Interviewer: What is the target, and where is the site?

Designer: It is a surface antigen domain-containing protein from Cupriavidus, possibly one domain of it. An antibody Fv is modelled against a helical stretch and nearby strands and loops. All structures and binding effects here are computed, not measured.

Interviewer: The target sequence is: MNRRYRILHALACSAAMLAGAMSAGPAVAYFDHYLGGTIVGTLTQDQLTALTDVFRRTLEQGADGARMPFRLPPDARERQVEGSFTPLQSRRDHGDRCRQLRSEFRRAGETEAWTGWYCKEKDGSWKSRKLPK

The starting Fv is: VH: QVQLVQSGAEVKKPGASVKVSCKASGYNITSSNINWMRQAPGQGLEWMGWINPDNGKTTYADKFQGRVTFTLDTSISTAYMELSRLRSDDTAVYYCARLKPPFGENGKDYWGQGTLVTVSS VL: DVVMTQSPLSLPVTLGQPASISCRSSQSLLYSDGFNYLHWYLQKPGQSPQLLIYLEDERASGVPDRFSGSGSGTDFTLKISRVEAEDVGVYYCMQVLYLPPTFGQGTKLEIK

Structure prediction before any mutation:
């Protein structure tokens, strides 16, 4: 079971994000390709666990505008991942608490950034959601 | 500057094999999947599959399963596509590409220049 | 495989005028995260394809704002508000939700 594509969709949630009915079947397996082209998609399990903890704490407790830096443990190749999460703004969508989050990552000279909305689902998990512009 | 440079055009007979190379520069080839696409004359693009350079795992489109092999030589930052038992309808321009991840704001697709493979009697 | 159908296949346009290209998929591309997994590419004459629009309506880096994408589910549209000479080429939609990812047949944009 490839869990990496579920993680990119839910940098909204922990790395142990509740498994939906999703499988590595043909209909959704293409996301594995996209994950392999990213820093986040190539994290070790330890790095991913650490990242998910910072992500969740930032969405739960971080102030809008407050940059939350992190440094993840190195992988077996001694590649450290650094970066930050910054909540930009907060609003409600269909009653759910939602936050726009700027995510920045750096590893061995490579950089990645993403800005997206995450909403707290009724089960307490944060999942990415496309909100109206 | 990220660049993918492919090997030159080839002319092959039916039943032969072809091996197209794709050399990456300006980035670590092990950091992203390498896709292979082809485009027959006067037709659209067709995905053939990819190789994950981190673990060597390949995925082939069903149409090419059993005839295509992707390999990677990380020591020279080069990916390879080999297509066997060539037919005249395999005549196409073959592309390697590093496709932009869907959720990255700062990224581009990088495509090789294409390799024309002509299969004729 | 998901079939992507573009129209028109040939699109002659006068410089400075708008252009619109339609793409229809045989399966919904709207995923449970609210995104439509549909990209648009331009292949200029003699060049490799280049990404214009990703995830239905997001412009790729360096793409002018005269390009916009819209649609949802199975029906998608690429619009060019004012066609320029550099916009000549073949436009492809590509679905990236299902394996294998698939392309439309292409729309050749030409200047009248």
């Amino acid at each position: 079971m490839n869990r990496r594509y579920r993680i990119l969709h839910a940098l909204a949630c922990s790395a142990a994000m509740l498994a939906g009915a999703m499988s590595a079947g043909p209909a959704v397996a293409y996301f594995d390709h996209y994950l392999g082209g990213t820093i986040v998609g190539t994290l070790t399990q330890d790095q991913l666990t650490a990242l998910t903890d910072v992500f969740r704490r930032t969405l739960e407790q971080g102030a809008d505008g407050a940059r939350m830096p992190f440094r993840l443990p190195p992988d077996a190749r001694e590649r450290q991942v650094e970066g930050s999460f910054t909540p930009l703004q907060s609003r409600r969508d269909h009653g759910d608490r939602c936050r726009q989050l700027r995510s920045e990552f750096r590893r061995a000279g490579e950089t990645e950034a993403w800005t997206g909305w995450y909403c707290k689902e009724k089960d307490g998990s944060w999942k990415s959601r496309k909100l109206p512009k | 500057q990220v660049q993918l440079v492919q090997s030159g055009a080839e002319v092959k007979k039916p039943g032969a094999s072809v091996k197209v190379s794709c050399k990456a520069s300006g980035y670590n080839i092990t950091s992203s999947n390498i896709n292979w696409m082809r485009q027959a004359p006067g037709q659209g693009l067709e995905w053939m599959g990819w190789i994950n350079p981190d673990n060597g795992k390949t995925t082939y489109a069903d149409k090419f399963q059993g005839r295509v092999t992707f390999t990677l030589d990380t020591s020279i930052s080069t990916a390879y596509m080999e297509l066997s038992r060539l037919r005249s309808d395999d005549t196409a321009v073959y592309y390697c590409a590093r496709l932009k991840p869907p959720f990255g704001e700062n990224g581009k697709d990088y495509w090789g220049q294409g390799t024309l493979v002509t299969v004729s009697s | 495989d998901v079939v992507m159908t573009q129209s028109p296949l040939s699109l002659p346009v006068t410089l400075g005028q708008p252009a619109s290209i339609s793409c229809r998929s045989s399966q919904s591309l709207l995923y449970s995260d609210g995104f439509n997994y549909l990209h648009w590419y331009l292949q200029k004459p003699g060049q490799s394809p280049q990404l214009l629009i990703y995830l239905e309506d997001e412009r790729a880096s360096g793409v002018p704002d005269r390009f916009s994408g819209s649609g949802s589910g199975t029906d998608f549209t690429l619009k060019i508000s004012r066609v320029e000479a550099e916009d000549v080429g073949v436009y492809y939609c590509m679905q990236v939700l299902y394996l294998p990812p698939t392309f439309g047949q292409g729309t050749k944009l030409e200047i009248k």

How are residues named?

Designer: H: and L: mark the binder's heavy and light chains, each numbered sequentially. Target residues have no prefix. Each step builds on the best design so far, the reference.

Interviewer: What comes of H:leucine 99 to isoleucine, L:aspartate 57 to lysine and L:tyrosine 98 to proline?

Designer: The leucine grazes His33, the aspartate pairs with Lys130 and Lys133, and the tyrosine rests on Ala27. Predicted binding is greatly reduced. No reliable pose emerges, but placing lysine beside two lysines plausibly turns attraction into repulsion.

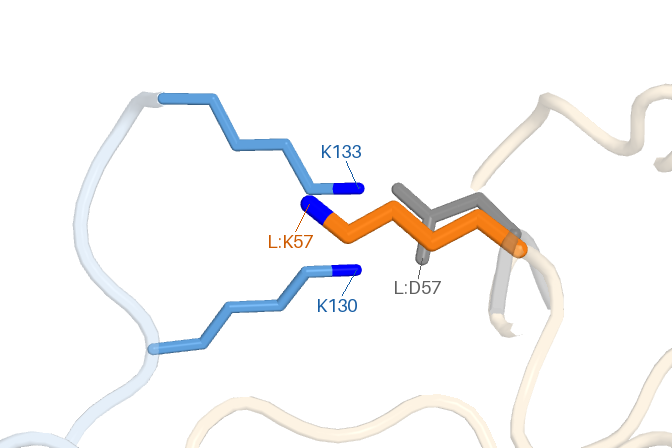
L:aspartate 57 to lysine, overlaid on the reference pose near Lys130 and Lys133, with the old side chain gray, the new orange and target residues blue. The close-ups each come from a single predicted structure, whose polar contacts are dashed; the text goes by what most predictions agree on, which may be fewer bonds.

Interviewer: And H:tryptophan 50 to valine with L:tyrosine 31 to serine?

Designer: The tryptophan lies against Tyr30 and His33, the tyrosine against Phe31. This is predicted to weaken binding. In a shifted pose, valine only brushes Leu35 and serine has no steady partner, suggesting that these small side chains cannot replace the aromatic packing.

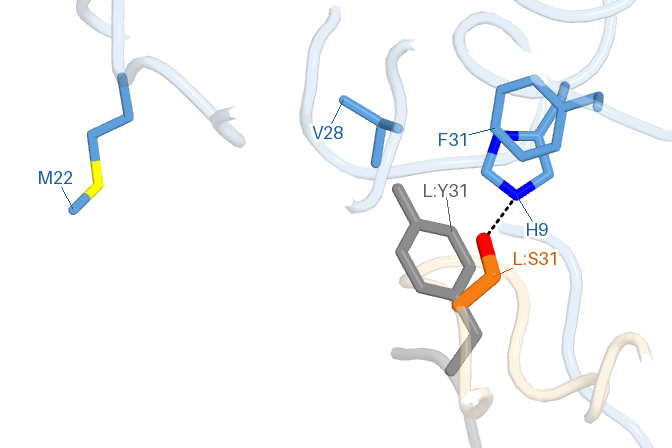
L:tyrosine 31 to serine, with Val28 and Phe31.

Interviewer: What about L:aspartate 33 to asparagine and L:tyrosine 98 to histidine?

Designer: The aspartate shares a backbone hydrogen bond with Lys130, and the tyrosine touches Ala27. Predicted binding is essentially unchanged. The Ala27 contact goes, while the backbone bond, which needs no charge, survives.

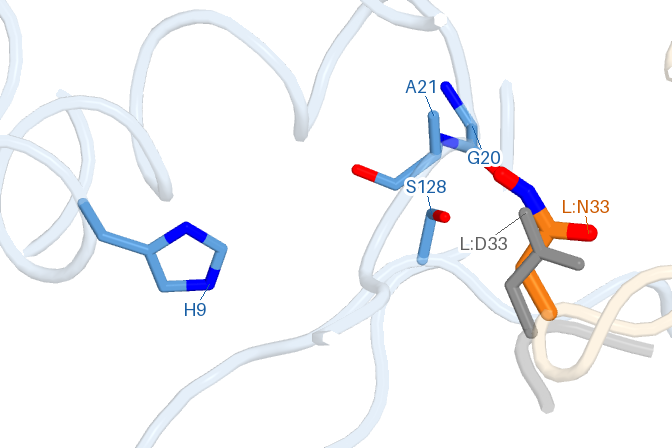
L:aspartate 33 to asparagine, with Ala21 and Ser128.

Interviewer: Suppose we change H:proline 101 to leucine, H:proline 102 to tyrosine and L:proline 101 to phenylalanine?

Designer: They meet Thr38, Tyr34 and Tyr30, respectively. The calculation disfavors this set. The pose is uncertain, but bulkier, more flexible residues may disturb loops that the prolines shape.

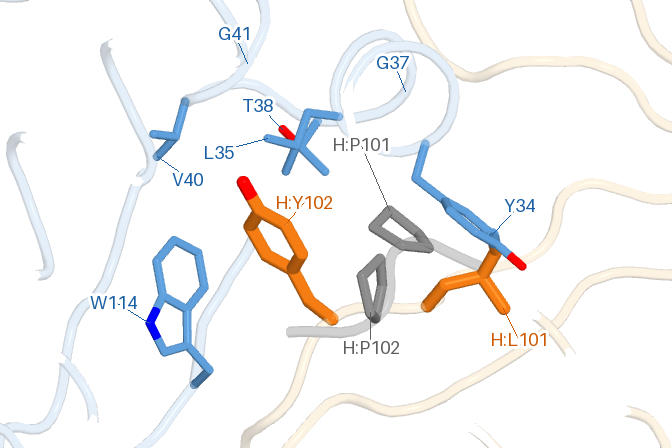
H:proline 101 to leucine and H:proline 102 to tyrosine, with Tyr34 and Thr38.

Interviewer: How about H:serine 31 to threonine, H:aspartate 54 to proline and L:phenylalanine 35 to valine?

Designer: Serine hydrogen-bonds to Glu110, aspartate pairs with Arg77, and phenylalanine lies against Lys130. The changes are predicted to diminish binding. Without a dependable pose, losing the salt bridge and ring is only a possible explanation.

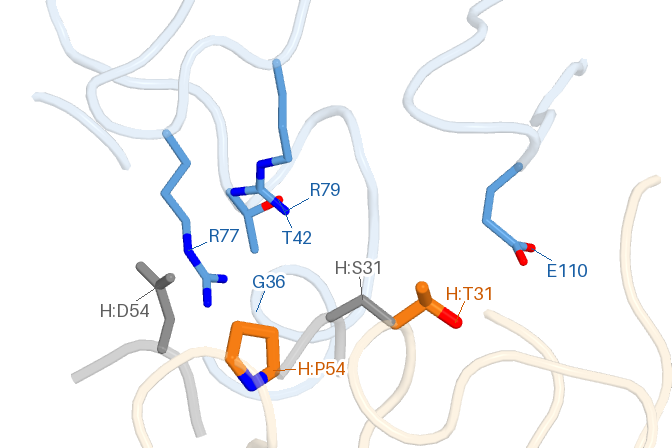
H:serine 31 to threonine and H:aspartate 54 to proline, with Arg77, Arg79 and Glu110.

Interviewer: And H:tryptophan 50 to glutamate with H:phenylalanine 103 to histidine?

Designer: The tryptophan covers Tyr30 and His33, the phenylalanine Trp114. Predicted binding stays about level. Glutamate hydrogen-bonds to His33 and the new histidine still meets Trp114, so polar contact may offset lost packing.

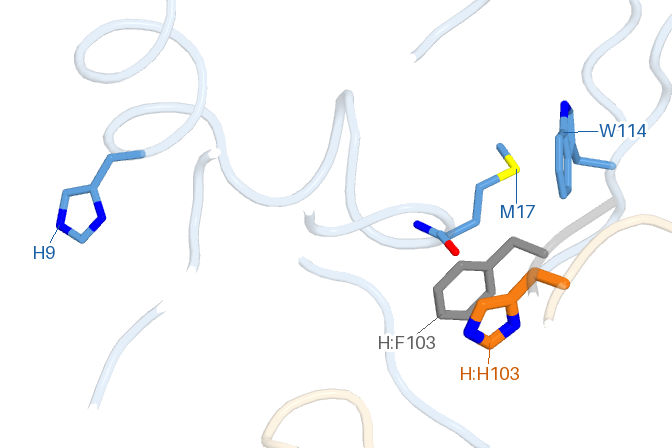
H:phenylalanine 103 to histidine, with Met17 and Trp114.

Interviewer: What of L:aspartate 33 to asparagine with L:phenylalanine 35 to tyrosine?

Designer: Both contact Lys130, through backbone and ring respectively. The pair is predicted to strengthen binding and becomes the reference. The pose shifts, but both contacts persist, so they do not explain the gain.

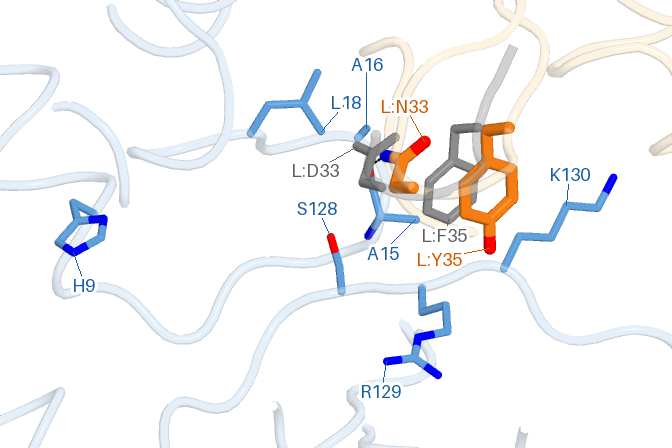
L:aspartate 33 to asparagine and L:phenylalanine 35 to tyrosine, with Ser128, Arg129 and Lys130.

Interviewer: From there, H:aspartate 54 to arginine and L:tyrosine 31 to isoleucine?

Designer: The aspartate now bridges Arg77 and Arg79, while the tyrosine has no stable partner. Predicted binding hardly moves. In a shifted pose, isoleucine grazes Ala21, and arginine pairs with Glu110 but approaches Arg107. One salt bridge may be compensating for others.

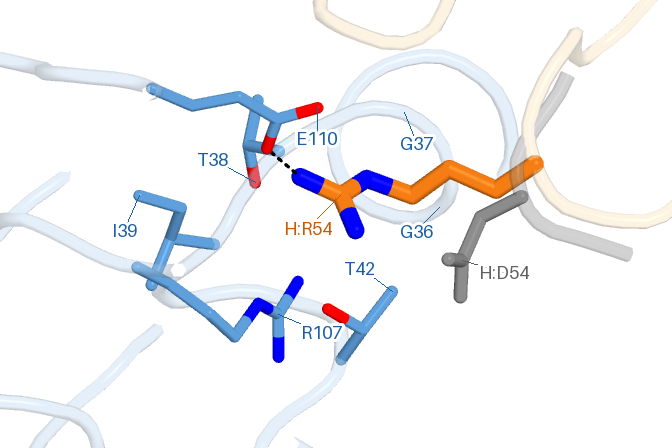
H:aspartate 54 to arginine, with Arg107 and Glu110.

Interviewer: What about H:asparagine 33 to aspartate, H:leucine 99 to glutamine and L:leucine 99 to valine?

Designer: The asparagine bonds to the His33 backbone, H:Leu99 brushes Tyr34, and L:Leu99 sits against Tyr30 and His33. This step is predicted to destabilize the complex. Aspartate touches His33 without that bond, glutamine has no steady contact, and valine only grazes Tyr5. The grip on the helix probably loosens.

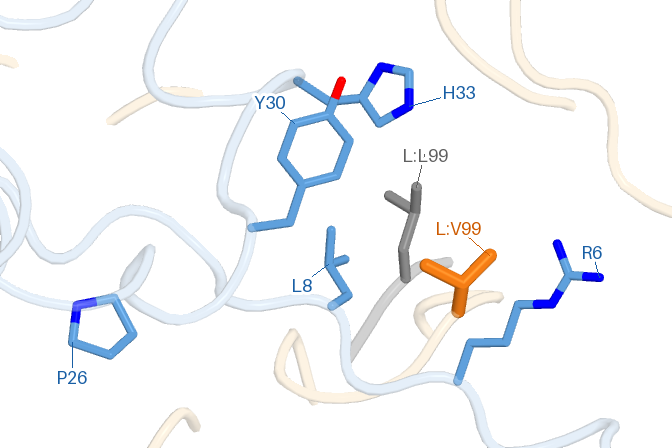
L:leucine 99 to valine, with Tyr30 and His33.

Interviewer: And H:serine 31 to alanine with H:threonine 59 to tyrosine?

Designer: Serine lightly touches Gly37, Glu110 and Glu112, and threonine skims His33. The calculation shows no clear preference. Alanine settles against Glu110 and tyrosine against His33, apparently adding little.

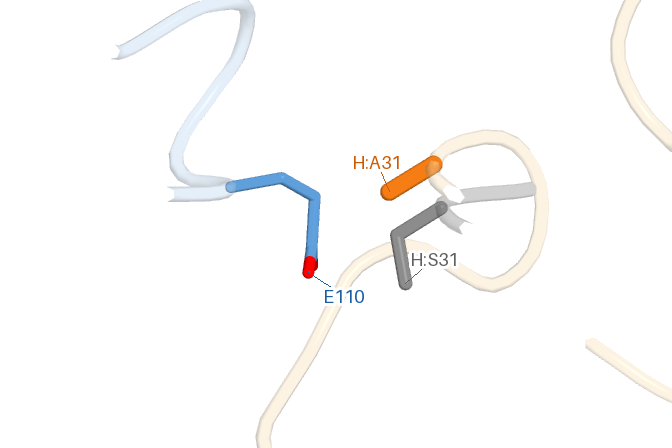
H:serine 31 to alanine, with Glu110.

Interviewer: How do H:glutamate 105 to alanine, L:tyrosine 31 to arginine and L:tyrosine 37 to arginine fare?

Designer: The glutamate rests on Thr115 and L:Tyr37 on Phe31, while L:Tyr31 lacks a steady partner. Predicted binding is about the same. The replacements touch little, but the pose shifts and H:Trp47 and H:Trp50 reach Phe31, perhaps compensating.

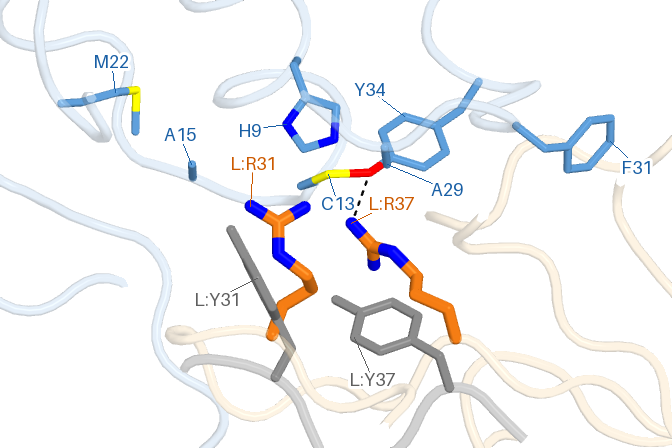
L:tyrosine 31 to arginine and L:tyrosine 37 to arginine, with Cys13 and Phe31.

Interviewer: And H:proline 102 to glutamate with H:phenylalanine 103 to leucine?

Designer: Proline contacts Phe31 and Tyr34, and phenylalanine contacts Ala16, Leu35 and Trp114. Predicted binding is roughly unchanged. Glutamate hydrogen-bonds to Tyr34 and reaches Trp114, while leucine makes a backbone bond with Ala113. The shifted arrangement seems an even trade.

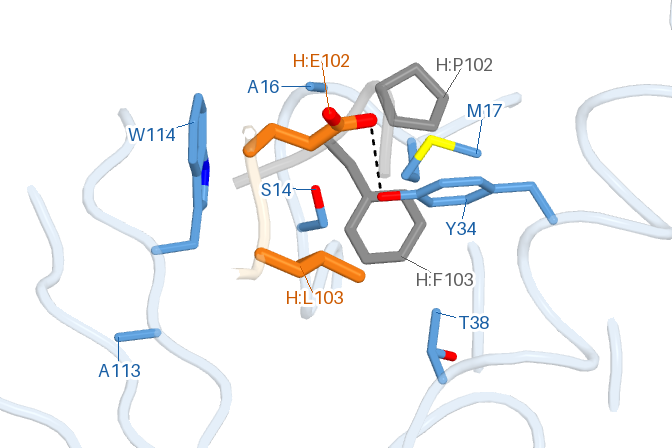
H:proline 102 to glutamate and H:phenylalanine 103 to leucine near Tyr34 and Trp114, with the reference overlaid on the new pose.

Interviewer: What about H:phenylalanine 103 to glycine, H:glycine 104 to methionine and L:tyrosine 98 to histidine?

Designer: Phenylalanine meets Ala16, Leu35 and Trp114, glycine skims Trp114 and Thr115, and tyrosine grazes Tyr30. The trio is predicted to boost binding greatly and becomes the reference. Methionine lies against Glu112 and Trp114, the new glycine brushes Trp114, and histidine brushes Ala29. The shifted pose also brings H:Leu99 onto Tyr34 and L:Tyr37 onto Tyr30. Glycine's flexibility may help seat the methionine, though no change is isolated.

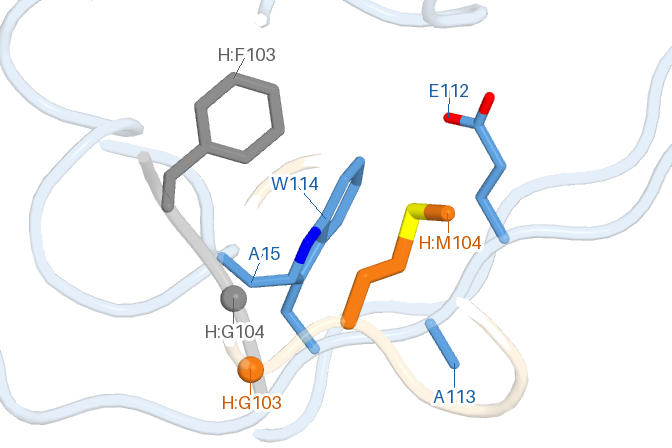
H:phenylalanine 103 to glycine and H:glycine 104 to methionine near Glu112 and Trp114, with the previous reference overlaid on the new pose.

Interviewer: Then H:methionine 104 to aspartate, L:tyrosine 37 to methionine and L:leucine 99 to methionine?

Designer: H:Met104 covers Glu112 and Trp114, the tyrosine Tyr30, and the leucine Ala29 and Asp32. Predicted binding is reduced. Aspartate sits beside Glu112, and neither new methionine holds a contact. Charge repulsion and lost packing probably both contribute.

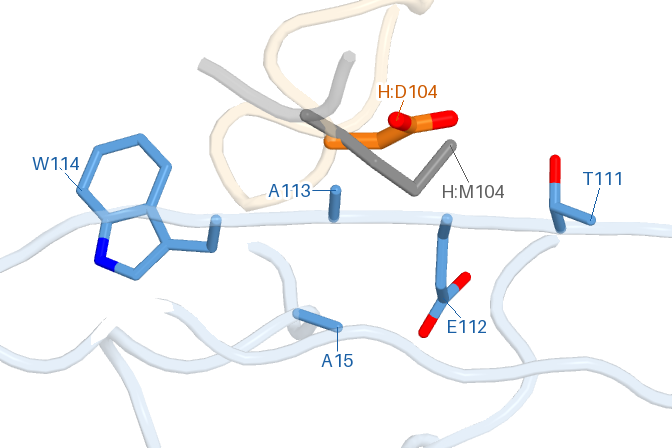
H:methionine 104 to aspartate, with Glu112 and Trp114.

Interviewer: And L:asparagine 33 to aspartate with L:tyrosine 37 to phenylalanine?

Designer: Asparagine has the backbone bond to Lys130, and tyrosine leans on Tyr30. The calculation is about neutral. Both contacts remain, suggesting that neither the side-chain amide nor the hydroxyl is essential.

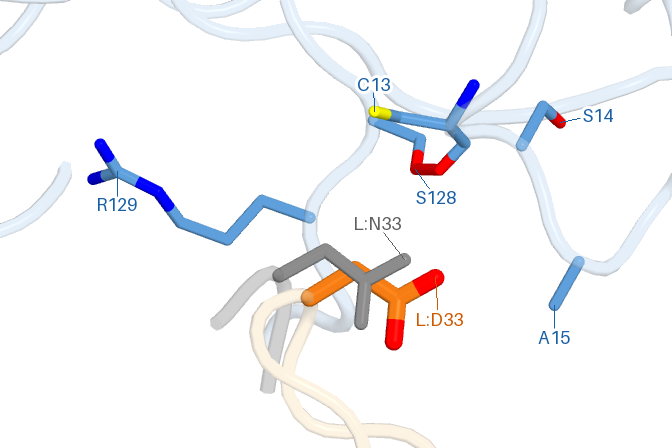
L:asparagine 33 to aspartate, with Ser128 and Arg129.

Interviewer: What of H:asparagine 33 to histidine, H:methionine 104 to lysine and L:tyrosine 31 to threonine?

Designer: Asparagine meets Gly36, methionine covers Glu112 and Trp114, and tyrosine grazes Ser23. This step is disfavored by the calculation. The new histidine bonds to the target's His33 backbone, but threonine has no steady partner, and lysine keeps Trp114 without pairing with Glu112. Lost packing there, and between H:Trp50 and Asp32, may outweigh the gains.

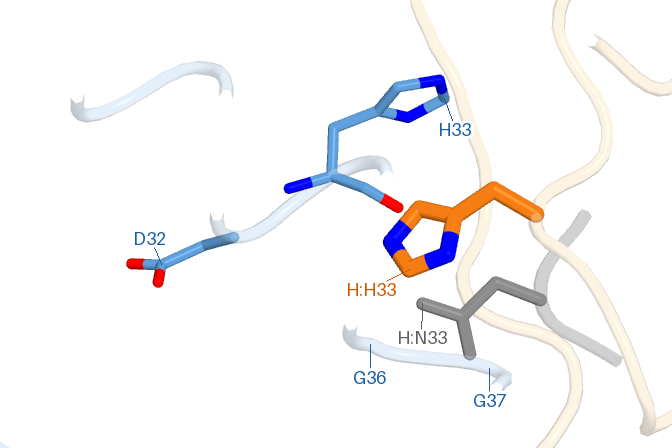
H:asparagine 33 to histidine, with the target's Asp32, His33 and Gly36.

Interviewer: And L:glycine 34 to tryptophan with L:leucine 55 to tyrosine?

Designer: Both lightly touch Lys130. The pair is predicted to weaken binding. Tryptophan reaches His94 and Arg129, and tyrosine makes a backbone hydrogen bond with Lys130. However, the backbone bonds from L:Asn33 to Lys130 and L:Val96 to Tyr30 disappear, perhaps because the added bulk displaces the light chain.

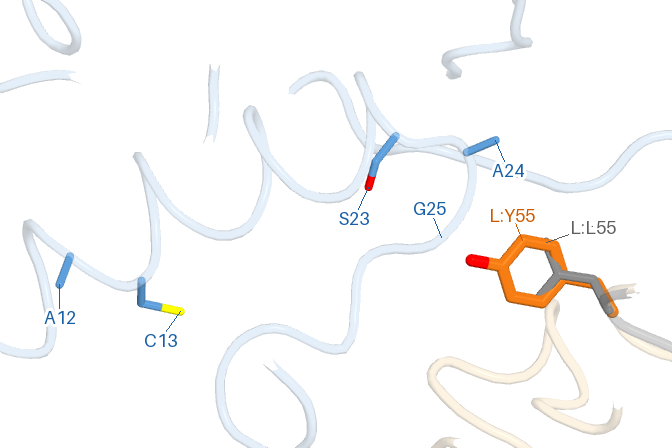
L:leucine 55 to tyrosine, with Cys13, Ser23 and Ala24.

Interviewer: Which design is best overall?

Designer: The one carrying L:Asn33, L:Tyr35, H:Gly103, H:Met104 and L:His98. Its predicted binding is greatly improved over the start, with moderate confidence in the interface.

Its sequence is: VH: QVQLVQSGAEVKKPGASVKVSCKASGYNITSSNINWMRQAPGQGLEWMGWINPDNGKTTYADKFQGRVTFTLDTSISTAYMELSRLRSDDTAVYYCARLKPPGMENGKDYWGQGTLVTVSS VL: DVVMTQSPLSLPVTLGQPASISCRSSQSLLYSNGYNYLHWYLQKPGQSPQLLIYLEDERASGVPDRFSGSGSGTDFTLKISRVEAEDVGVYYCMQVLHLPPTFGQGTKLEIK

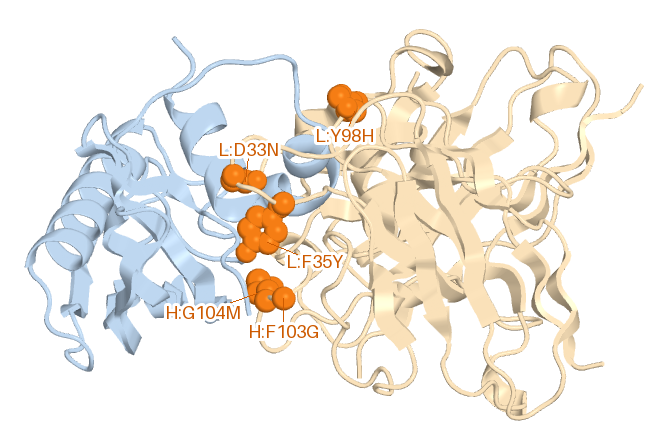
The final complex, with the target pale blue, the binder pale orange and changed side chains as orange spheres.

Interviewer: What does this target want from a binder?

Designer: The predictions favor nonpolar and aromatic packing along the helix from Ala29 to Tyr34, supplied by H:Trp50, H:Leu99, H:Pro101, H:Pro102, L:Leu99 and a ring at L:37. Beside Glu112 and Trp114, they favor uncharged methionine at H:104, with glycine before it. Lys130 takes a backbone bond from L:33, a tyrosine ring at L:35 and salt bridges from L:Glu56 and L:Asp57. Acidic H:Asp54 and H:Glu105 meet target arginines, though both appear replaceable in an earlier reference.

The predictions disfavor combinations that put lysine at L:57, put a charge at H:104, replace the loop prolines together or crowd Lys130 with large rings. Because the changes come in groups, each single-position preference remains an inference.